User: What is the target, and where does the binder sit?

Target: MEKTNDNIKQLLEKIKALAINGVDGEKENAQLLLKKLMHKYKITDNDLEINKRDWRNVTLPRFRLHNKLFWAIIQSTYDITAYRKTSKRDVIKLFITQSELVEIIAKYNFYVYHFDVDIDAFAISFISKNKLFPVTERAGTPREMTEREYQRWLKAHAIETSKYNYNSGQLGKEQLQLDFEEKEELQWMN

Starting binder: SDELKKLMIKIIKIIRESLISKDKRKEKRKLMELIDELKRKHPDVDPEDVSDLEDFADNLVKN

Reply: The target is a DUF2786 domain-containing protein from Haploplasma axanthum. Its site is a hydrophobic strip including Leu33, Leu34, Leu37 and Ile43, bordered by charged Lys40 and Asp47. The 63-residue minibinder covers it with helices 1 and 3. All structures and outcomes here are computed predictions, not measurements.

User: What happens with glutamate in place of Lys13 and methionine in place of Ile20, in binder helix 1?

Reply: Lys13 touches target Leu48 and pairs with Glu49, while Ile20 grazes target Gln98. Predicted affinity is lower. Glu13 meets target Asn51 instead, and Met20 has no steady partner. Losing the charge pair may outweigh a new salt bridge from binder Glu17 to target Arg53.

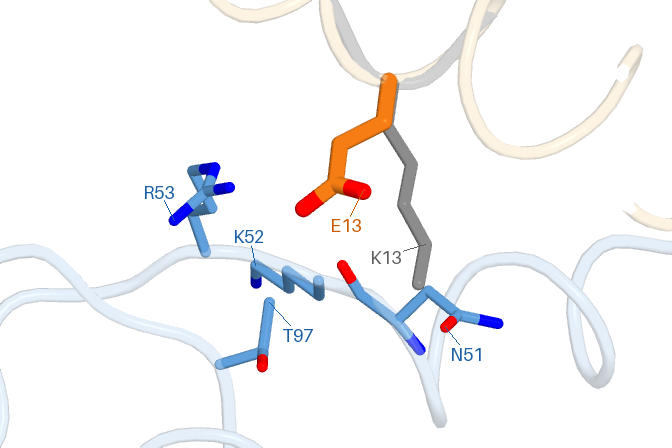
Glutamate (orange) in place of Lys13 (gray), with target Asn51, Lys52 and Arg53 in blue. These views use one predicted model apiece and draw its polar contacts as dashes; the description keeps to bonds found in a majority of the models.

User: And proline in place of Lys13, with lysine in place of Leu19?

Reply: Lys13 bridges to target Glu49, and Leu19, further along helix 1, rests on target Ala30. This design ranks worse. Pro13 keeps only target Leu48, and Lys19 adds target Lys27. The lost bridge and proline's strain on a helix are plausible causes.

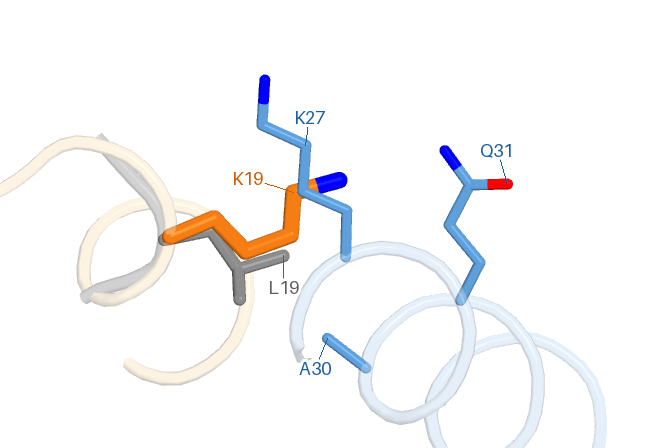
Lysine in place of Leu19, with target Lys27, Ala30 and Gln31.

User: What about asparagine in place of Met8 and histidine in place of Phe56?

Reply: Met8 in helix 1 lies against target Leu37, Tyr41 and Ile43; Phe56 in helix 3 covers target Ala30 and Leu33. Predicted binding is greatly reduced, and the binder cannot be placed reliably. Making both hydrophobic contacts polar probably costs too much packing.

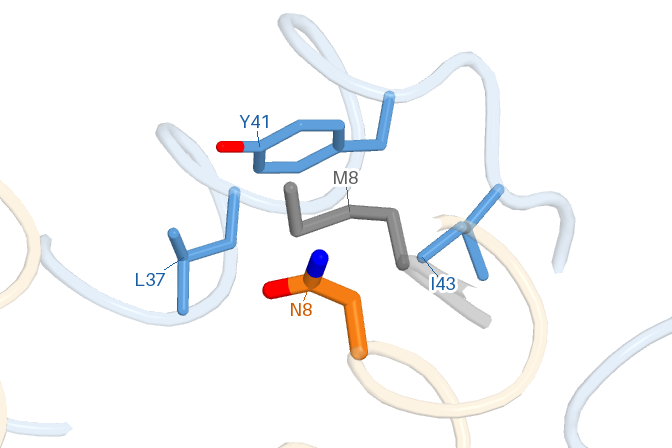
Asparagine in place of Met8, with target Leu37, Tyr41 and Ile43.

User: Glutamine in place of Arg16 and valine in place of Leu53?

Reply: Arg16 in helix 1 touches target Ile50, and Leu53 in helix 3 brushes target Leu33 and Leu37. Predicted binding is essentially unchanged. Gln16 meets target Leu34 and Val53 keeps the same light contacts, apparently an even trade.

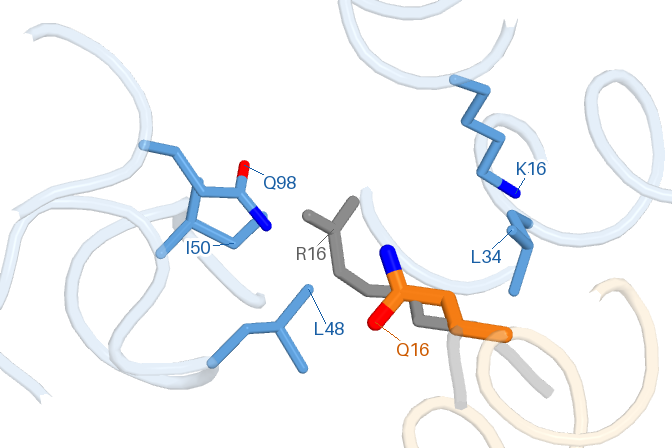
Glutamine in place of Arg16, with target Leu34, Ile50 and Gln98.

User: How does leucine in place of Met32 fare, with proline in place of Phe56?

Reply: Met32 in helix 2 has no steady target contact, whereas Phe56 covers target Ala30 and Leu33. The design is superior by the score and becomes the current lead. Leu32 stays off the interface and Pro56 keeps only target Leu33, but binder Ile20 gains target Leu101 and Val102, and binder Asn59 gains target Glu26. A shift in seating may explain the gain.

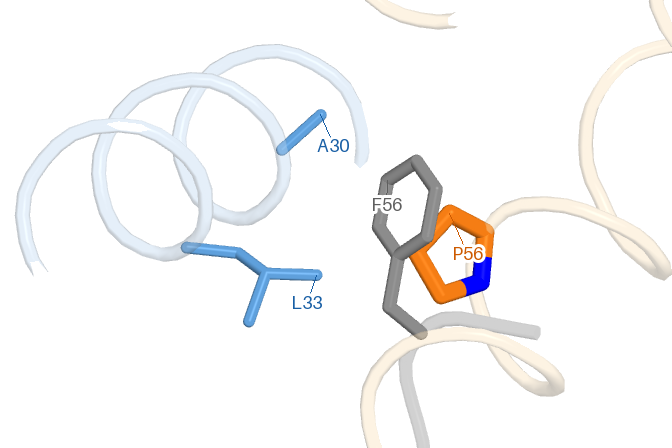
Proline in place of Phe56, with target Ala30 and Leu33.

User: Leucine in place of Lys5 and leucine in place of Asp52?

Reply: Lys5 in helix 1 hydrogen-bonds to the target's Lys42 backbone, touches its Ile43 and pairs with its Asp47. Asp52 in helix 3 touches target Leu33 and pairs with Lys36. Predicted affinity is far lower, with no dependable binding mode. Leucine can form none of those polar bonds, which is the likely reason.

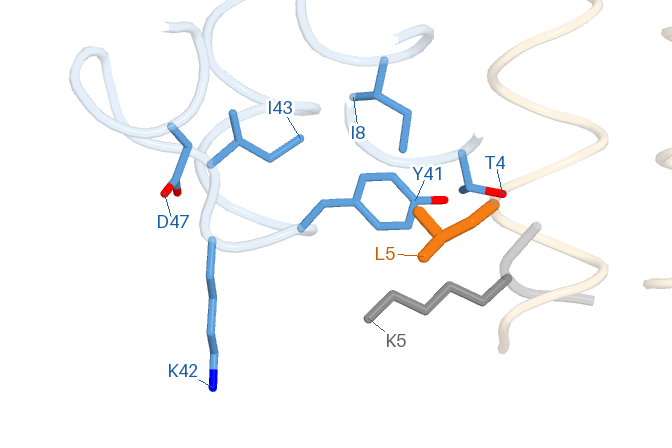
Leucine in place of Lys5, with target Lys42, Ile43 and Asp47.

User: What of isoleucine in place of Arg16 and isoleucine in place of Val45?

Reply: In the current lead, Arg16 hydrogen-bonds to target Gln98 and the Leu48 backbone; loop residue Val45 grazes target Tyr41. The pair is expected to enhance affinity and is carried forward. Ile16 rests on target Gln98 without those bonds, and Ile45 remains marginal. A nonpolar side chain may suit position 16's largely hydrophobic surroundings, though neither edit is isolated.

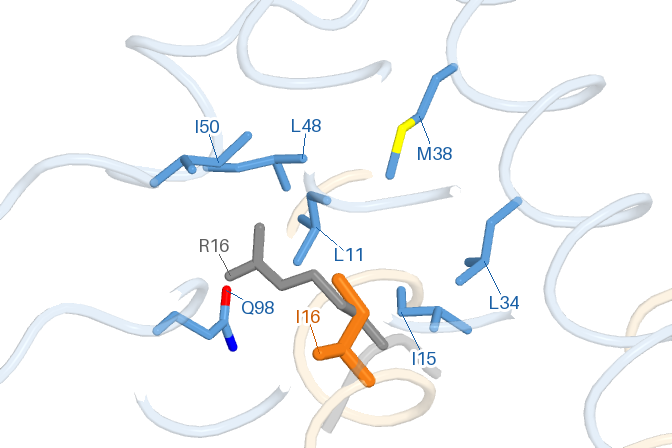
Isoleucine in place of Arg16, with target Leu34, Leu48 and Gln98.

User: Isoleucine in place of Leu19 and tyrosine in place of Asp49?

Reply: Leu19 touches target Lys27 and Ala30. Asp49 in helix 3 pairs with target Lys40 and hydrogen-bonds to Tyr41. This design ranks far worse. Both new side chains find packing partners, but Asp49's polar bonds vanish, as does binder Asp46's bridge to target Lys40. Packing seemingly cannot replace them.

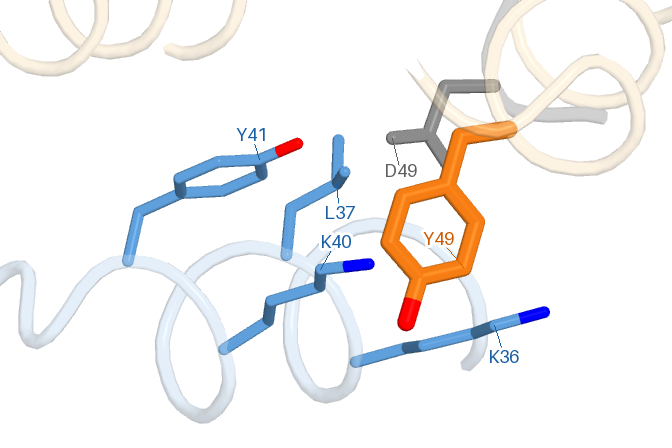
Tyrosine in place of Asp49, with target Lys36, Leu37, Lys40 and Tyr41.

User: And lysine in place of Leu32, with lysine in place of Ser51?

Reply: These residues, in helices 2 and 3, have no steady target partners. Predicted affinity stays about level. Neither lysine engages the target, which probably explains the tolerance.

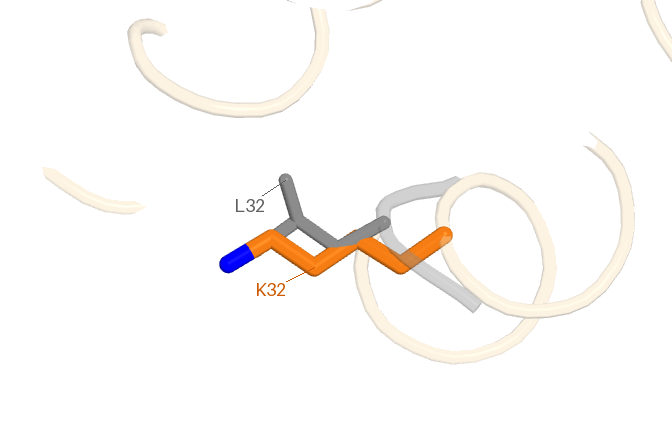
Lysine in place of Leu32, with no target residue close enough to show.

User: Phenylalanine in place of Ile12, tyrosine in place of Asp49 and histidine in place of Asn59?

Reply: Ile12 in helix 1 nestles among target Leu34, Met38 and Leu48. Asp49 bonds to target Lys40 and Tyr41, and Asn59 in helix 3 touches target Glu26. The design is far inferior by the score, and its placement is uncertain. Phenylalanine may crowd the pocket, compounding the loss of aspartate's bonds.

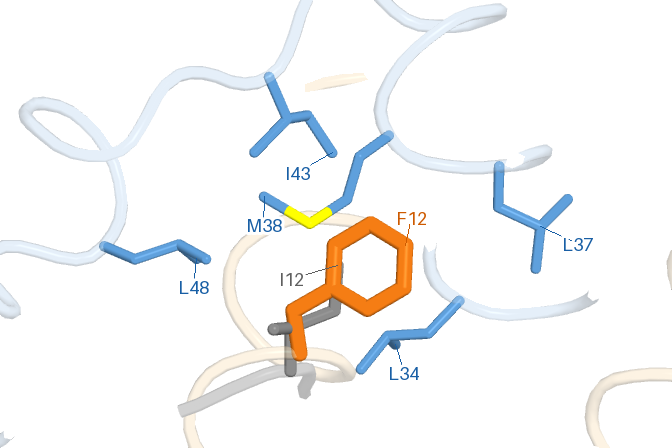
Phenylalanine in place of Ile12, with target Leu34, Met38 and Leu48.

User: What about aspartate in place of Ile9 and lysine in place of Glu17, both in helix 1?

Reply: Ile9 lies against target Ile43 and Asp47; Glu17 skims target Gln98. Predicted binding is sharply reduced, and no reliable complex emerges. Asp9 would plausibly sacrifice packing and repel target Asp47, though Lys17 may contribute.

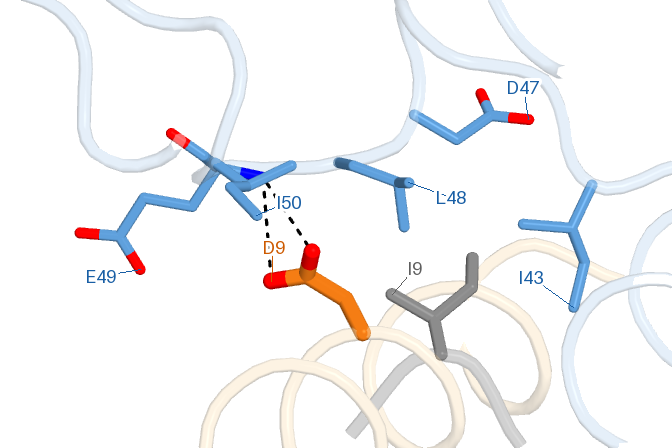
Aspartate in place of Ile9, with target Ile43, Asp47 and Leu48.

User: Methionine in place of Lys5, aspartate in place of Glu48 and valine in place of Leu53?

Reply: Lys5 bonds to target Lys42 and Asp47. In helix 3, Glu48 pairs with target Lys36 and Leu53 touches target Leu37. Predicted affinity is much lower, with no trustworthy arrangement. Val53 is tolerated in an earlier design, so suspicion falls on the lost lysine or the shortened acid.

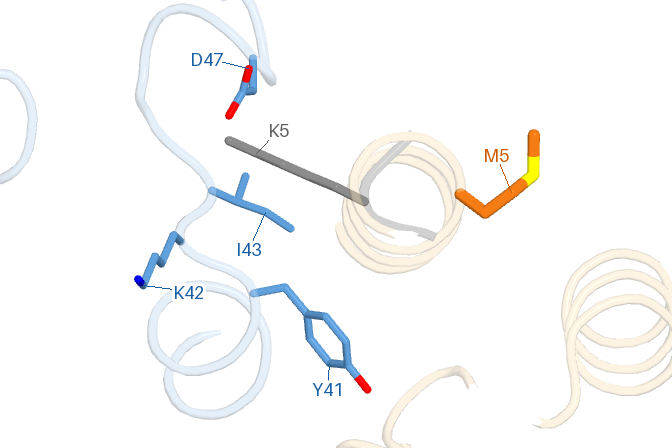
Methionine in place of Lys5, with target Lys42, Ile43 and Asp47.

User: Leucine in place of Ile16, valine in place of Ile45 and histidine in place of Asn59?

Reply: The old residues touch target Gln98, Tyr41 (faintly) and Glu26, respectively. The design ranks about the same. Leu16 meets target Ile8 and Leu34, Val45 stays marginal, and His59 loses contact. Position 16 appears to accept either aliphatic shape.

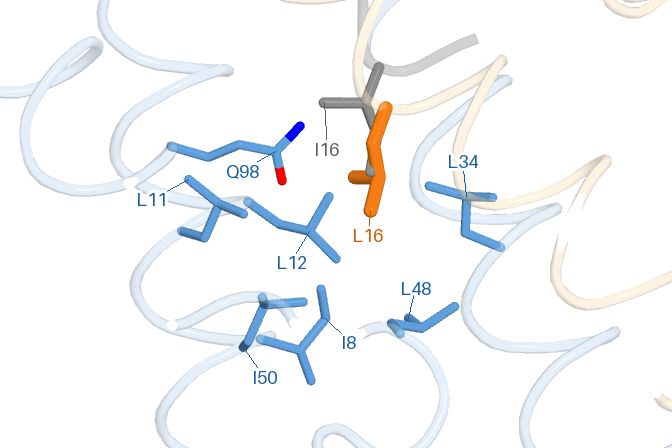
Leucine in place of Ile16, with target Ile8, Leu34 and Gln98.

User: How about serine in place of Asn59 and tyrosine in place of Leu60?

Reply: Asn59 touches target Glu26, which Leu60 only brushes. Predicted binding is little changed. Ser59 disengages and Tyr60 grazes target Glu26 and Asn29, suggesting this end of helix 3 contributes little.

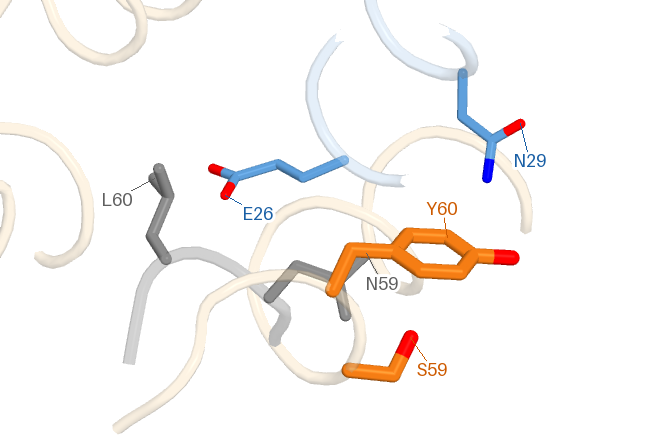
Serine in place of Asn59 and tyrosine in place of Leu60, with target Glu26 and Asn29.

User: Isoleucine in place of Met8, lysine in place of Glu33 and leucine in place of Pro56?

Reply: Met8 contacts target Leu37, Tyr41 and Ile43, Glu33 in helix 2 has no steady partner, and Pro56 touches target Leu33. Predicted affinity is higher, making this the current lead. Ile8 keeps only target Tyr41, and Lys33 stays unengaged. Leu56 adds target Ala30, while binder Asp49 gains a bridge to target Lys36. Those additions and a more regular helix may help, but no single edit can be credited.

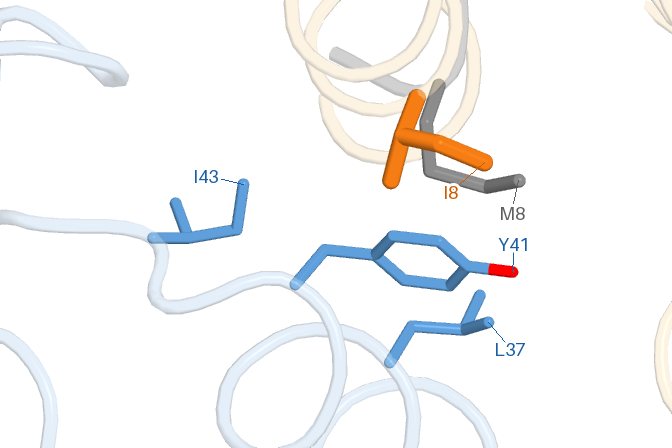
Isoleucine in place of Met8, with target Leu37, Tyr41 and Ile43.

User: Asparagine in place of Leu4, leucine in place of Lys5 and leucine in place of Ile45?

Reply: Leu4 in helix 1 leans on target Tyr41, which Ile45 grazes, and Lys5 bonds to target Lys42 and Asp47. These edits are expected to reduce affinity greatly. Leu45 settles against target Tyr41, but Asn4 disengages and Leu5 keeps only target Ile43. The missing lysine bonds are again a likely factor.

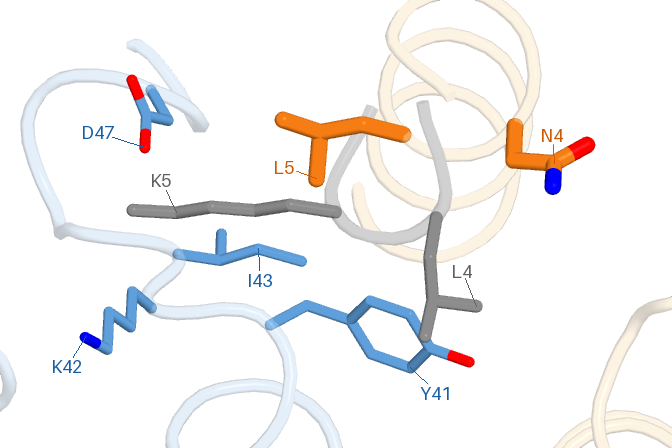
Asparagine in place of Leu4 and leucine in place of Lys5, with target Tyr41, Lys42, Ile43 and Asp47.

User: Glutamate in place of Ile9 and glutamate in place of Ile15?

Reply: In helix 1, Ile9 touches target Ile43 and Asp47, and Ile15 touches target Leu34. The design is inferior by the score. Glu9 keeps its neighbours but brings a like charge beside target Asp47, while Glu15 hardly reaches target Leu34. Repulsion and thinner packing probably both matter.

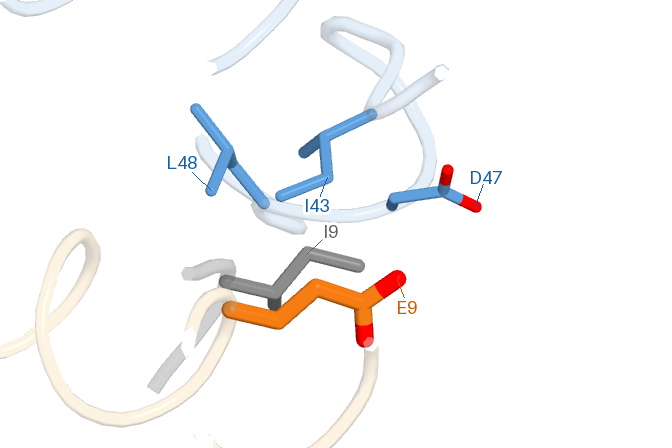
Glutamate in place of Ile9, with target Ile43, Asp47 and Leu48.

User: Which design ranks best overall?

Reply: It is the current lead: SDELKKLIIKIIKIIIESLISKDKRKEKRKLLKLIDELKRKHPDIDPEDVSDLEDLADNLVKN

It ranks far better than the start and carries Ile8, Ile16, Leu32, Lys33, Ile45 and Leu56.

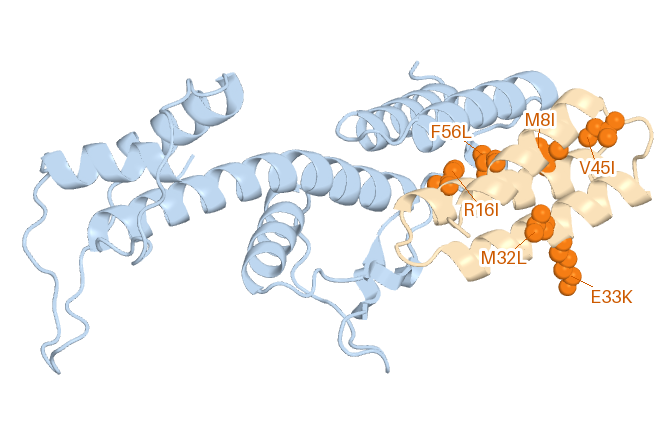
The final complex, with the target pale blue, the binder pale orange and side chains that differ from the start as orange spheres.

User: So what does this target want from a binder?

Reply: The predictions favor an aliphatic face on binder helix 1: Leu4 and Ile8 against target Tyr41, Ile9 against target Ile43, Ile12, Ile15 and Ile16 around target Leu34, Leu19 on target Ala30, and Ile20 reaching target Leu101, Val102 and Ile105. From helix 3, Leu53 and Leu56 cover target Leu33.

They also favor complementary charges at the rim. Binder Lys5 and Lys13 pair with target Asp47 and Glu49, while binder Asp46, Glu48, Asp49 and Asp52 engage target Lys36 and Lys40 between them. Binder positions 32, 51, 59 and 60 look permissive.

Because the edits come in groups, individual roles remain inferences. Still, the predictions argue against replacing binder Lys5, Lys13 or Asp49, making the hydrophobic face polar, putting an acid at position 9, and possibly adding bulk at position 12.